# Nanobody replacements against a Paenibacillus DUF6385 protein

The target is a DUF6385 domain-containing protein from Paenibacillus, and the sequence may cover just one domain.

Target: MSKKTRHCLRKGRSCLPPRCKKNGESKKPCGSNRKPASPFFSEQVFADISTTDDFIALPPQDTSNKSVYSYAVVNKGSEPVLAQVEIGPNGRDYTIDVEEVVPTGATAVVVPARFQRFTRLLVRSLNVGKPTGVTVYFQSQRAR

Starting nanobody: EVQLVESGGGLVQAGGSLRLSCVASGINASLNYMAWYRQPPGNERDWVATIINGSPDYADSVKGRFTVSRDNAKNTLYLQMNSLEPEDTATYYCWDMKREIWGQGTLVTVSS

Here is the predicted structure of the unmutated complex.
Amino acid sequence: MSKKTRHCLRKGRSCLPPRCKKNGESKKPCGSNRKPASPFFSEQVFADISTTDDFIALPPQDTSNKSVYSYAVVNKGSEPVLAQVEIGPNGRDYTIDVEEVVPTGATAVVVPARFQRFTRLLVRSLNVGKPTGVTVYFQSQRAR
Amino acid sequence: EVQLVESGGGLVQAGGSLRLSCVASGINASLNYMAWYRQPPGNERDWVATIINGSPDYADSVKGRFTVSRDNAKNTLYLQMNSLEPEDTATYYCWDMKREIWGQGTLVTVSS
Repeated sequence: MSKKTRHCLRKGRSCLPPRCKKNGESKKPCGSNRKPASPFFSEQVFADISTTDDFIALPPQDTSNKSVYSYAVVNKGSEPVLAQVEIGPNGRDYTIDVEEVVPTGATAVVVPARFQRFTRLLVRSLNVGKPTGVTVYFQSQRAR
Repeated sequence: EVQLVESGGGLVQAGGSLRLSCVASGINASLNYMAWYRQPPGNERDWVATIINGSPDYADSVKGRFTVSRDNAKNTLYLQMNSLEPEDTATYYCWDMKREIWGQGTLVTVSS
């Protein structure tokens, strides 16, 4: 039986149920651990992006179930990159929120300054005709 | 108008295989900045794989089972899915990172 971290306890109410268990019903335990399927931490990696003079847009991120998130742009190439974070409400309409130049050899963490449900990162060569290779990480924690 | 059209989804038993196709019409034949995503029923769209300049990368949950490839002569991106598990049940989408467009999706159902 019993175990576990009961959501009731986190709300500060005394709700001694526990138990979730009995006899024949197929009930799940309240808190113990079916956790393998939903990791708290998630990461997407976009490796080996060769920049162009026009922006390349990474797929939008739906942040509605994420409590914290950020992009890291790793520029191990030979030229600077311009990184632009856009935010928007519906996955189609966006505004620029944060923009940063990432010099050669640098890593920048770029975080939306304002909340909207969707965010995306765009990258381009800072200087015309001068591409670089970057790797982008999007790291997040799920809302509980 | 530029379109991506996925196909090849269907019902398959666990352990089986499927190959999905994403055909790009009226657009960039190189397919250099492409990705596959999937949306399980009732859940958000999750990244599956990316192919950038011929270099594929994969989500940990599919690594070793799924393979991205492309045929530029046919403007087609492929996702070969092997050793399918019920958790792979989802609508699968291709994404063009430079044109910022999604396809319409193709449903994959893996029965146990």

The site comprises the target's strand and loop from Q44 to P60, together with R92, R120 and L122. Numbering is sequential along each chain, without an antibody scheme. Every structure and binding effect here comes from calculation rather than experiment.

All replacements are in the 112-residue nanobody. Each round modifies the running best and is compared with it, beginning with the starting design, which has no reliably predicted pose.

## CDR1 and CDR2

Round 1 combines Y33F, T50S and I52R and gives a poorer predicted binder. Together they remove a hydroxyl, trim a methyl and put a charge in place of a hydrocarbon. Neither design docks convincingly, so contacts cannot explain the difference.

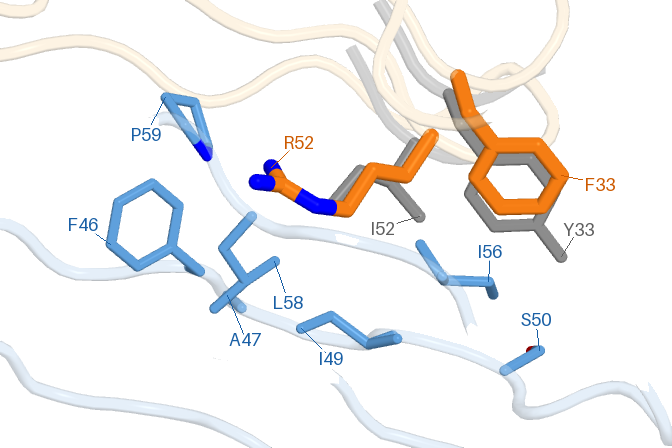
I52R and Y33F near target F46, I49 and I56, with old side chains gray, new ones orange and target residues blue. Here and below, any dashes link polar atoms that lie close in one sampled model; the description keeps to bonds found in a majority of the models.

Round 2 tries I52L alone, which the calculation disfavors. Only the branching of this CDR2 side chain changes, and the pose stays too uncertain to interpret. The starting design remains the running best.

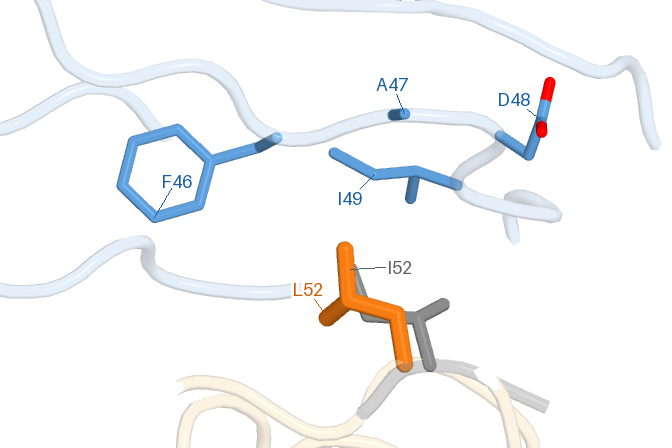
I52L beside target F46 to I49.

## CDR3 and the target loop

In round 3, K98R comes out ahead in the prediction and is carried forward. A credible pose appears, with CDR3's R98 forming a salt bridge to target D54. Lysine is also positive, so arginine's advantage may lie in its broad guanidinium group, well shaped to pair with a carboxylate.

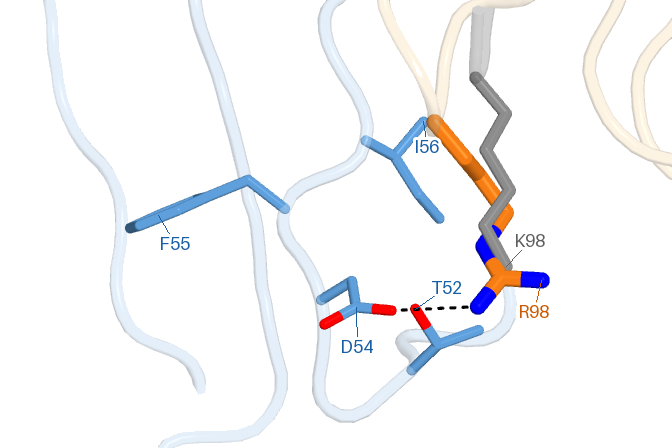
K98R with target T52, D54, F55 and I56.

Round 4 repeats I52L on this background, where it is predicted to be neutral. Isoleucine rests against target F46 and I49, while leucine keeps only F46, and nanobody Y37 loses its contact with target P59. The running best retains isoleucine.

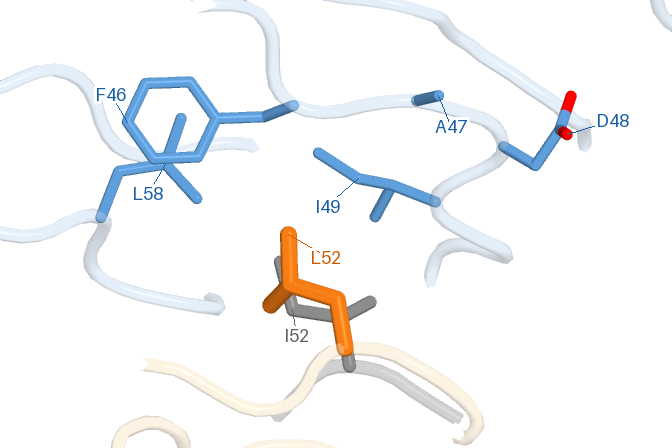
I52L near target F46, I49 and L58.

Round 5, with Y33R, T50I and R98K, yields a much poorer predicted binder. No dependable pose remains. Before, Y33 hydrogen-bonds to the backbone of target S50 and leans on I56, T50 grazes P59, and R98 pairs with D54. Reversing round 3 is a plausible cause, but losing the tyrosine could matter as much.

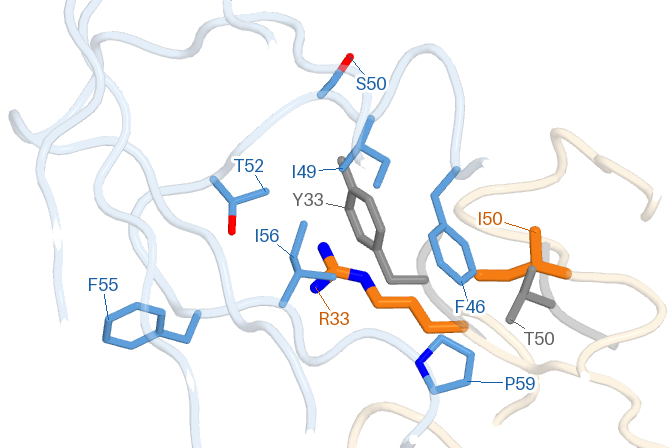
Y33R and T50I among target F46, S50, I56 and P59.

## Around CDR2

Round 6 brings T50N, S55N and R99K, a set predicted to be beneficial, and it becomes the running best. N50 lightly touches target Q44 and F46 as well as P59. Where S55 and R99 had no persistent contact, N55 brushes A47 and D48, and K99 forms a salt bridge with D54. Added positive charge at that aspartate may help, though no replacement is isolated.

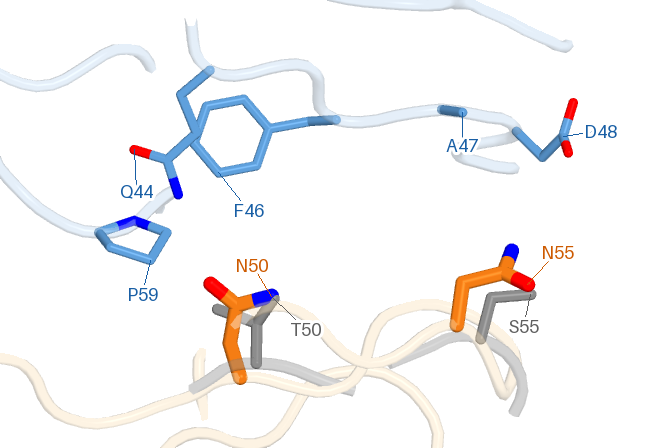
T50N and S55N near target Q44, F46, A47, D48 and P59.

In round 7, N50L, I52G and R98N fall far behind in the prediction. The pose becomes unreliable. Glycine has no side chain to lay against target F46 and I49, and asparagine lacks the charge and reach with which R98 meets D54, T52 and I56. Either loss could contribute, as could the change at 50.

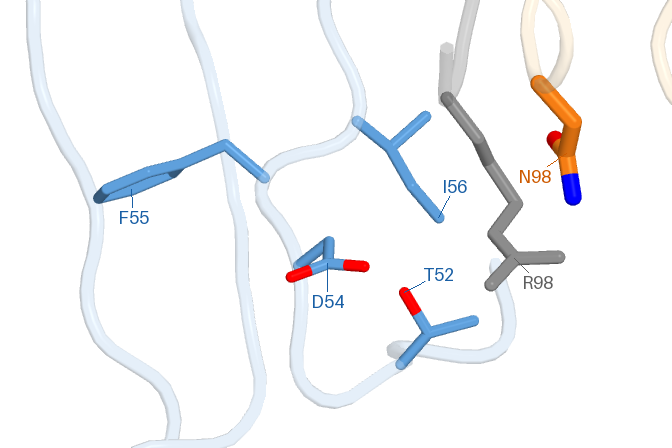
R98N with target T52, D54, F55 and I56.

The calculation strongly disfavors round 8's N50R, D57N and R98D. N50 and D57 had only glancing contacts around target Q44, and the variant has no trustworthy placement. An aspartate at 98 would be expected to repel target D54, although the three effects cannot be separated.

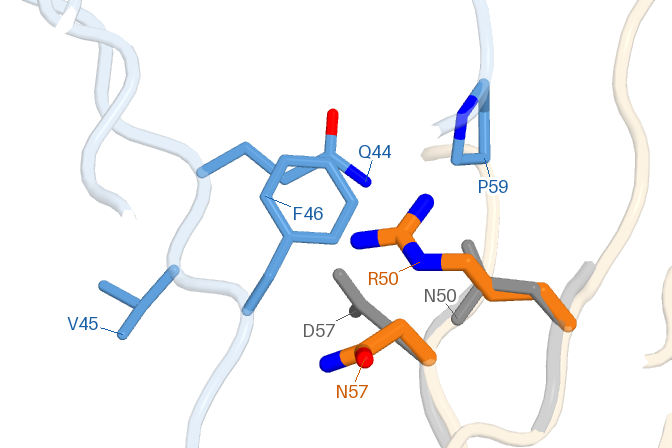
An overlay of N50R and D57N near target Q44, V45, F46 and P59.

Round 9 makes the single replacement I52F, predicted to be severely deleterious. Isoleucine's fit against target F46 and I49 gives way to an uncertain pose. Phenylalanine is hydrophobic too, which suggests that its rigid ring is too large or the wrong shape here.

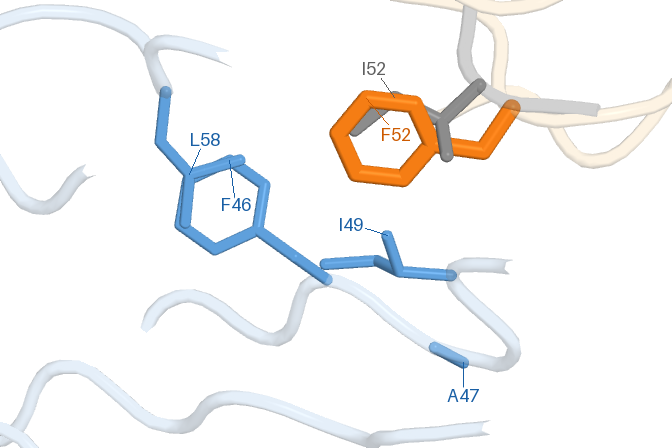
I52F beside target F46, A47, I49 and L58.

With N53R in round 10, the prediction is essentially unchanged. Arginine preserves the hydrogen bond to the backbone of target D48 and adds contact with S50, while nanobody N55 gains a hydrogen bond to D48. The extra contacts bring no evident benefit, and N53 stays.

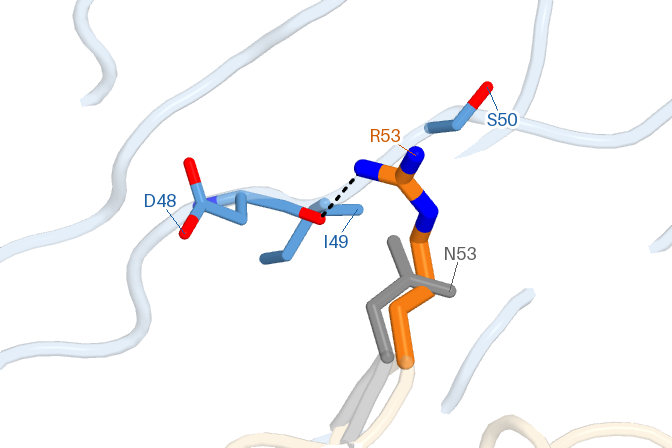
N53R next to target D48, I49 and S50.

Round 11 combines N53Q, N55I and W95L and comes out well behind in the prediction. The model no longer settles on a pose. Previously N53 bonds to target D48's backbone, N55 skims A47 and D48, and CDR3's W95 skims A57 and R120. Losing a polar group at 55 or aromatic bulk at 95 might be responsible, but neither is tested alone.

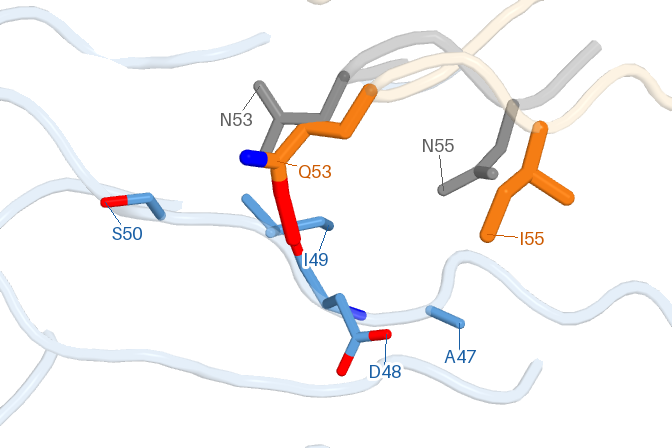
N53Q and N55I along target A47 to S50.

## CDR1 and CDR3 beside target I56

Y33W, in round 12, makes a far poorer predicted binder. Tyrosine's hydrogen bond to the target S50 backbone and its contact with I56 disappear along with any clear pose. Tryptophan is bulkier and lacks the hydroxyl, so being aromatic is apparently not enough.

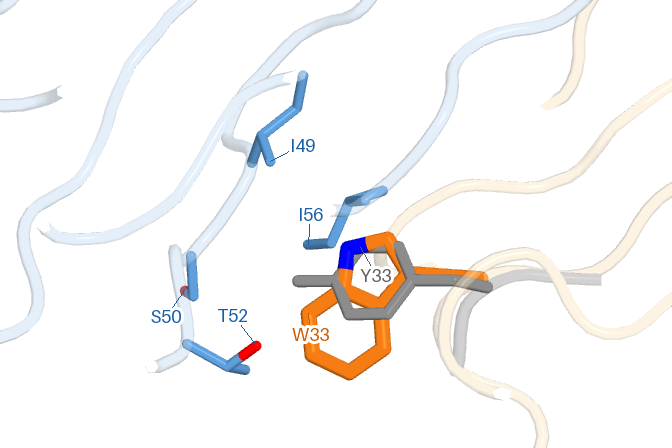
Y33W with target I49, S50, T52 and I56.

Round 13 introduces M34A, N50T and R98K and is heavily disfavored by the calculation. Docking is again uncertain. M34 has no lasting target contact, but shrinking it could loosen the nanobody's core. The other two replacements restore starting residues, and lysine at 98 once more accompanies an unresolved pose.

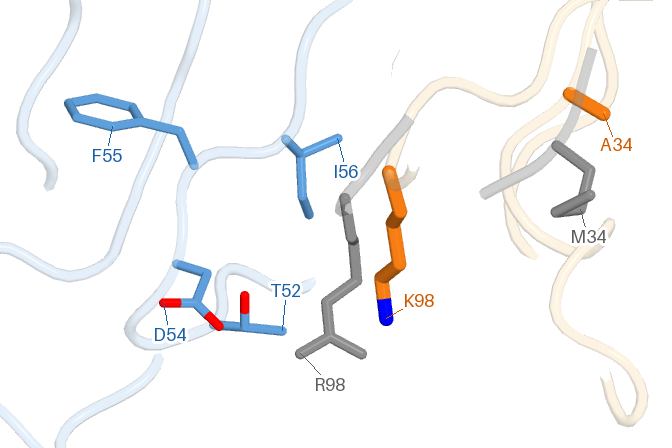
R98K and M34A, with target T52, D54, F55 and I56.

Round 14's I52V, M97S and E100D are predicted to be highly deleterious. V52 keeps target I49 but loses F46. S97 retains the backbone hydrogen bond with A57 and adds another, yet gives up methionine's packing against I56, A57 and P59. D100 still pairs with R120 but leaves A57.

Elsewhere, nanobody R98 loses target D54 and T52, and framework R45 approaches the like-charged target R92. New W95 contacts with target A57 and L58 evidently do not compensate. Shortening three side chains seems to cost close packing and shift the interface.

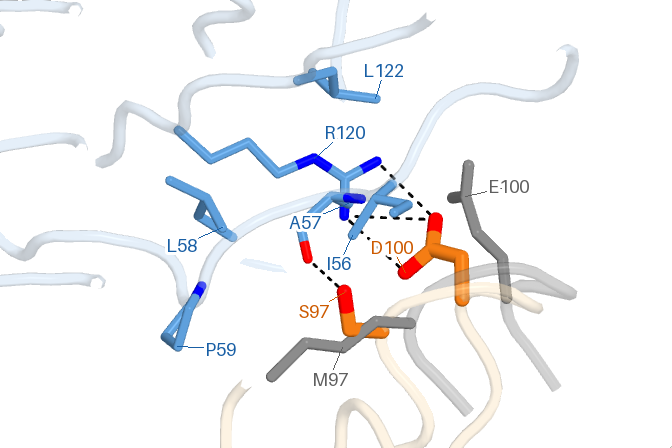
M97S and E100D near target I56 to P59, R120 and L122.

Round 15 tests R98S alone, and it comes out behind in the prediction. Serine only grazes target D54, F55 and I56, without arginine's salt bridge or packing, and neighboring M97 loses I56. This supports a role for both charge and length at 98. The round 6 design is still the running best.

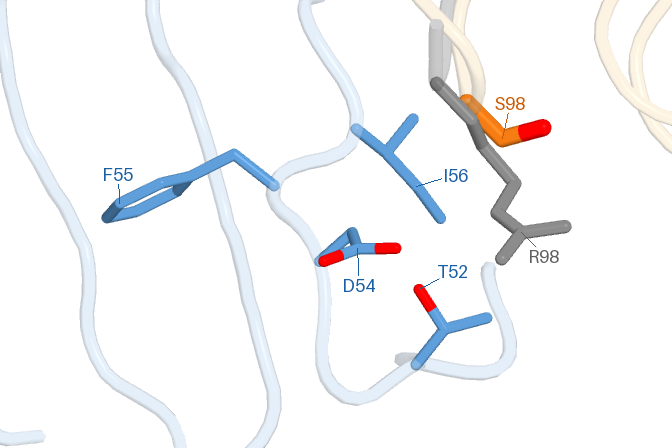
R98S with target T52, D54, F55 and I56.

## CDR2 beside target F46

In round 16, D57N alone produces a better predicted binder and is kept. Aspartate only brushes target Q44 and V45, whereas asparagine lies against F46, perhaps because a neutral amide is easier to bury beside a ring. Nanobody Y33, W47 and W95 gain contacts with target T52, F46 and A57, respectively, while N53 loses its bond to D48, M97 loses P59 and R98 loses T52. The same replacement was part of round 8, showing how a combined result can hide a useful change.

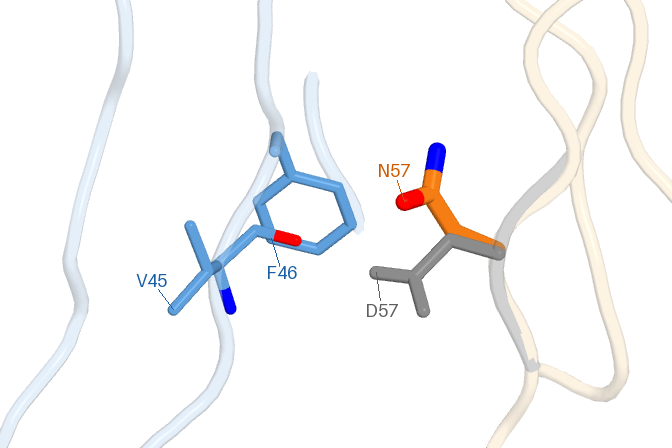
An overlay of D57N beside target V45 and F46.

Round 17 applies L31V, I52L and G54S, which the calculation favors, and all three are retained. L52 reaches target L58 in addition to F46 and I49. Positions 31 and 54 make no consistent contact before or after. Nanobody W47 gains target Q44, N55 bonds to D48's backbone, and R98 regains T52. Since I52L alone did not help earlier, the gain may depend on the new background or on its companions shaping the loops.

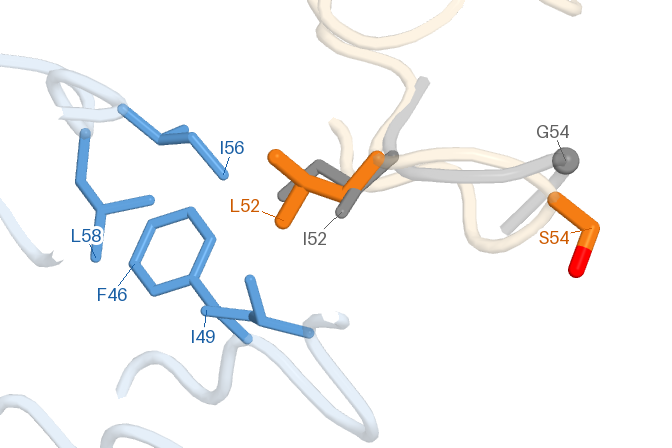
I52L and G54S, with target F46, I49, I56 and L58.

## What the target wants

The round 17 design is the best overall, a far better predicted binder than the start, with a confidently modelled interface.

Final nanobody: EVQLVESGGGLVQAGGSLRLSCVASGINASVNYMAWYRQPPGNERDWVANILNSNPNYADSVKGRFTVSRDNAKNTLYLQMNSLEPEDTATYYCWDMRKEIWGQGTLVTVSS

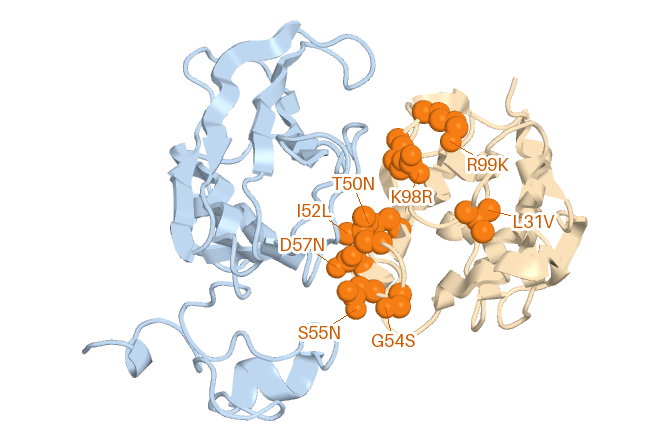
The whole final complex, with the target pale blue, the nanobody pale orange and side chains that differ from the start as orange spheres.

The predictions favor arginine at nanobody position 98, pairing with target D54 and lying against T52 and I56. They favor tyrosine at 33, reaching the S50 backbone, and a medium aliphatic residue, leucine or isoleucine, at 52 against F46 and I49. A neutral amide suits 57 beside F46, and N55 bonds to the backbone of A47 and D48.

Other modelled contacts are worth preserving, though not tested individually. Nanobody M97 covers target I56 and L58 and bonds backbone to backbone with A57. Nanobody E100 and E44 pair with target R120 and R92, and framework Y37 and W47 meet target P60 and P59.

The calculations argue against giving up arginine at 98, placing tryptophan at 33 or phenylalanine at 52, and shortening 52, 97 and 100 together.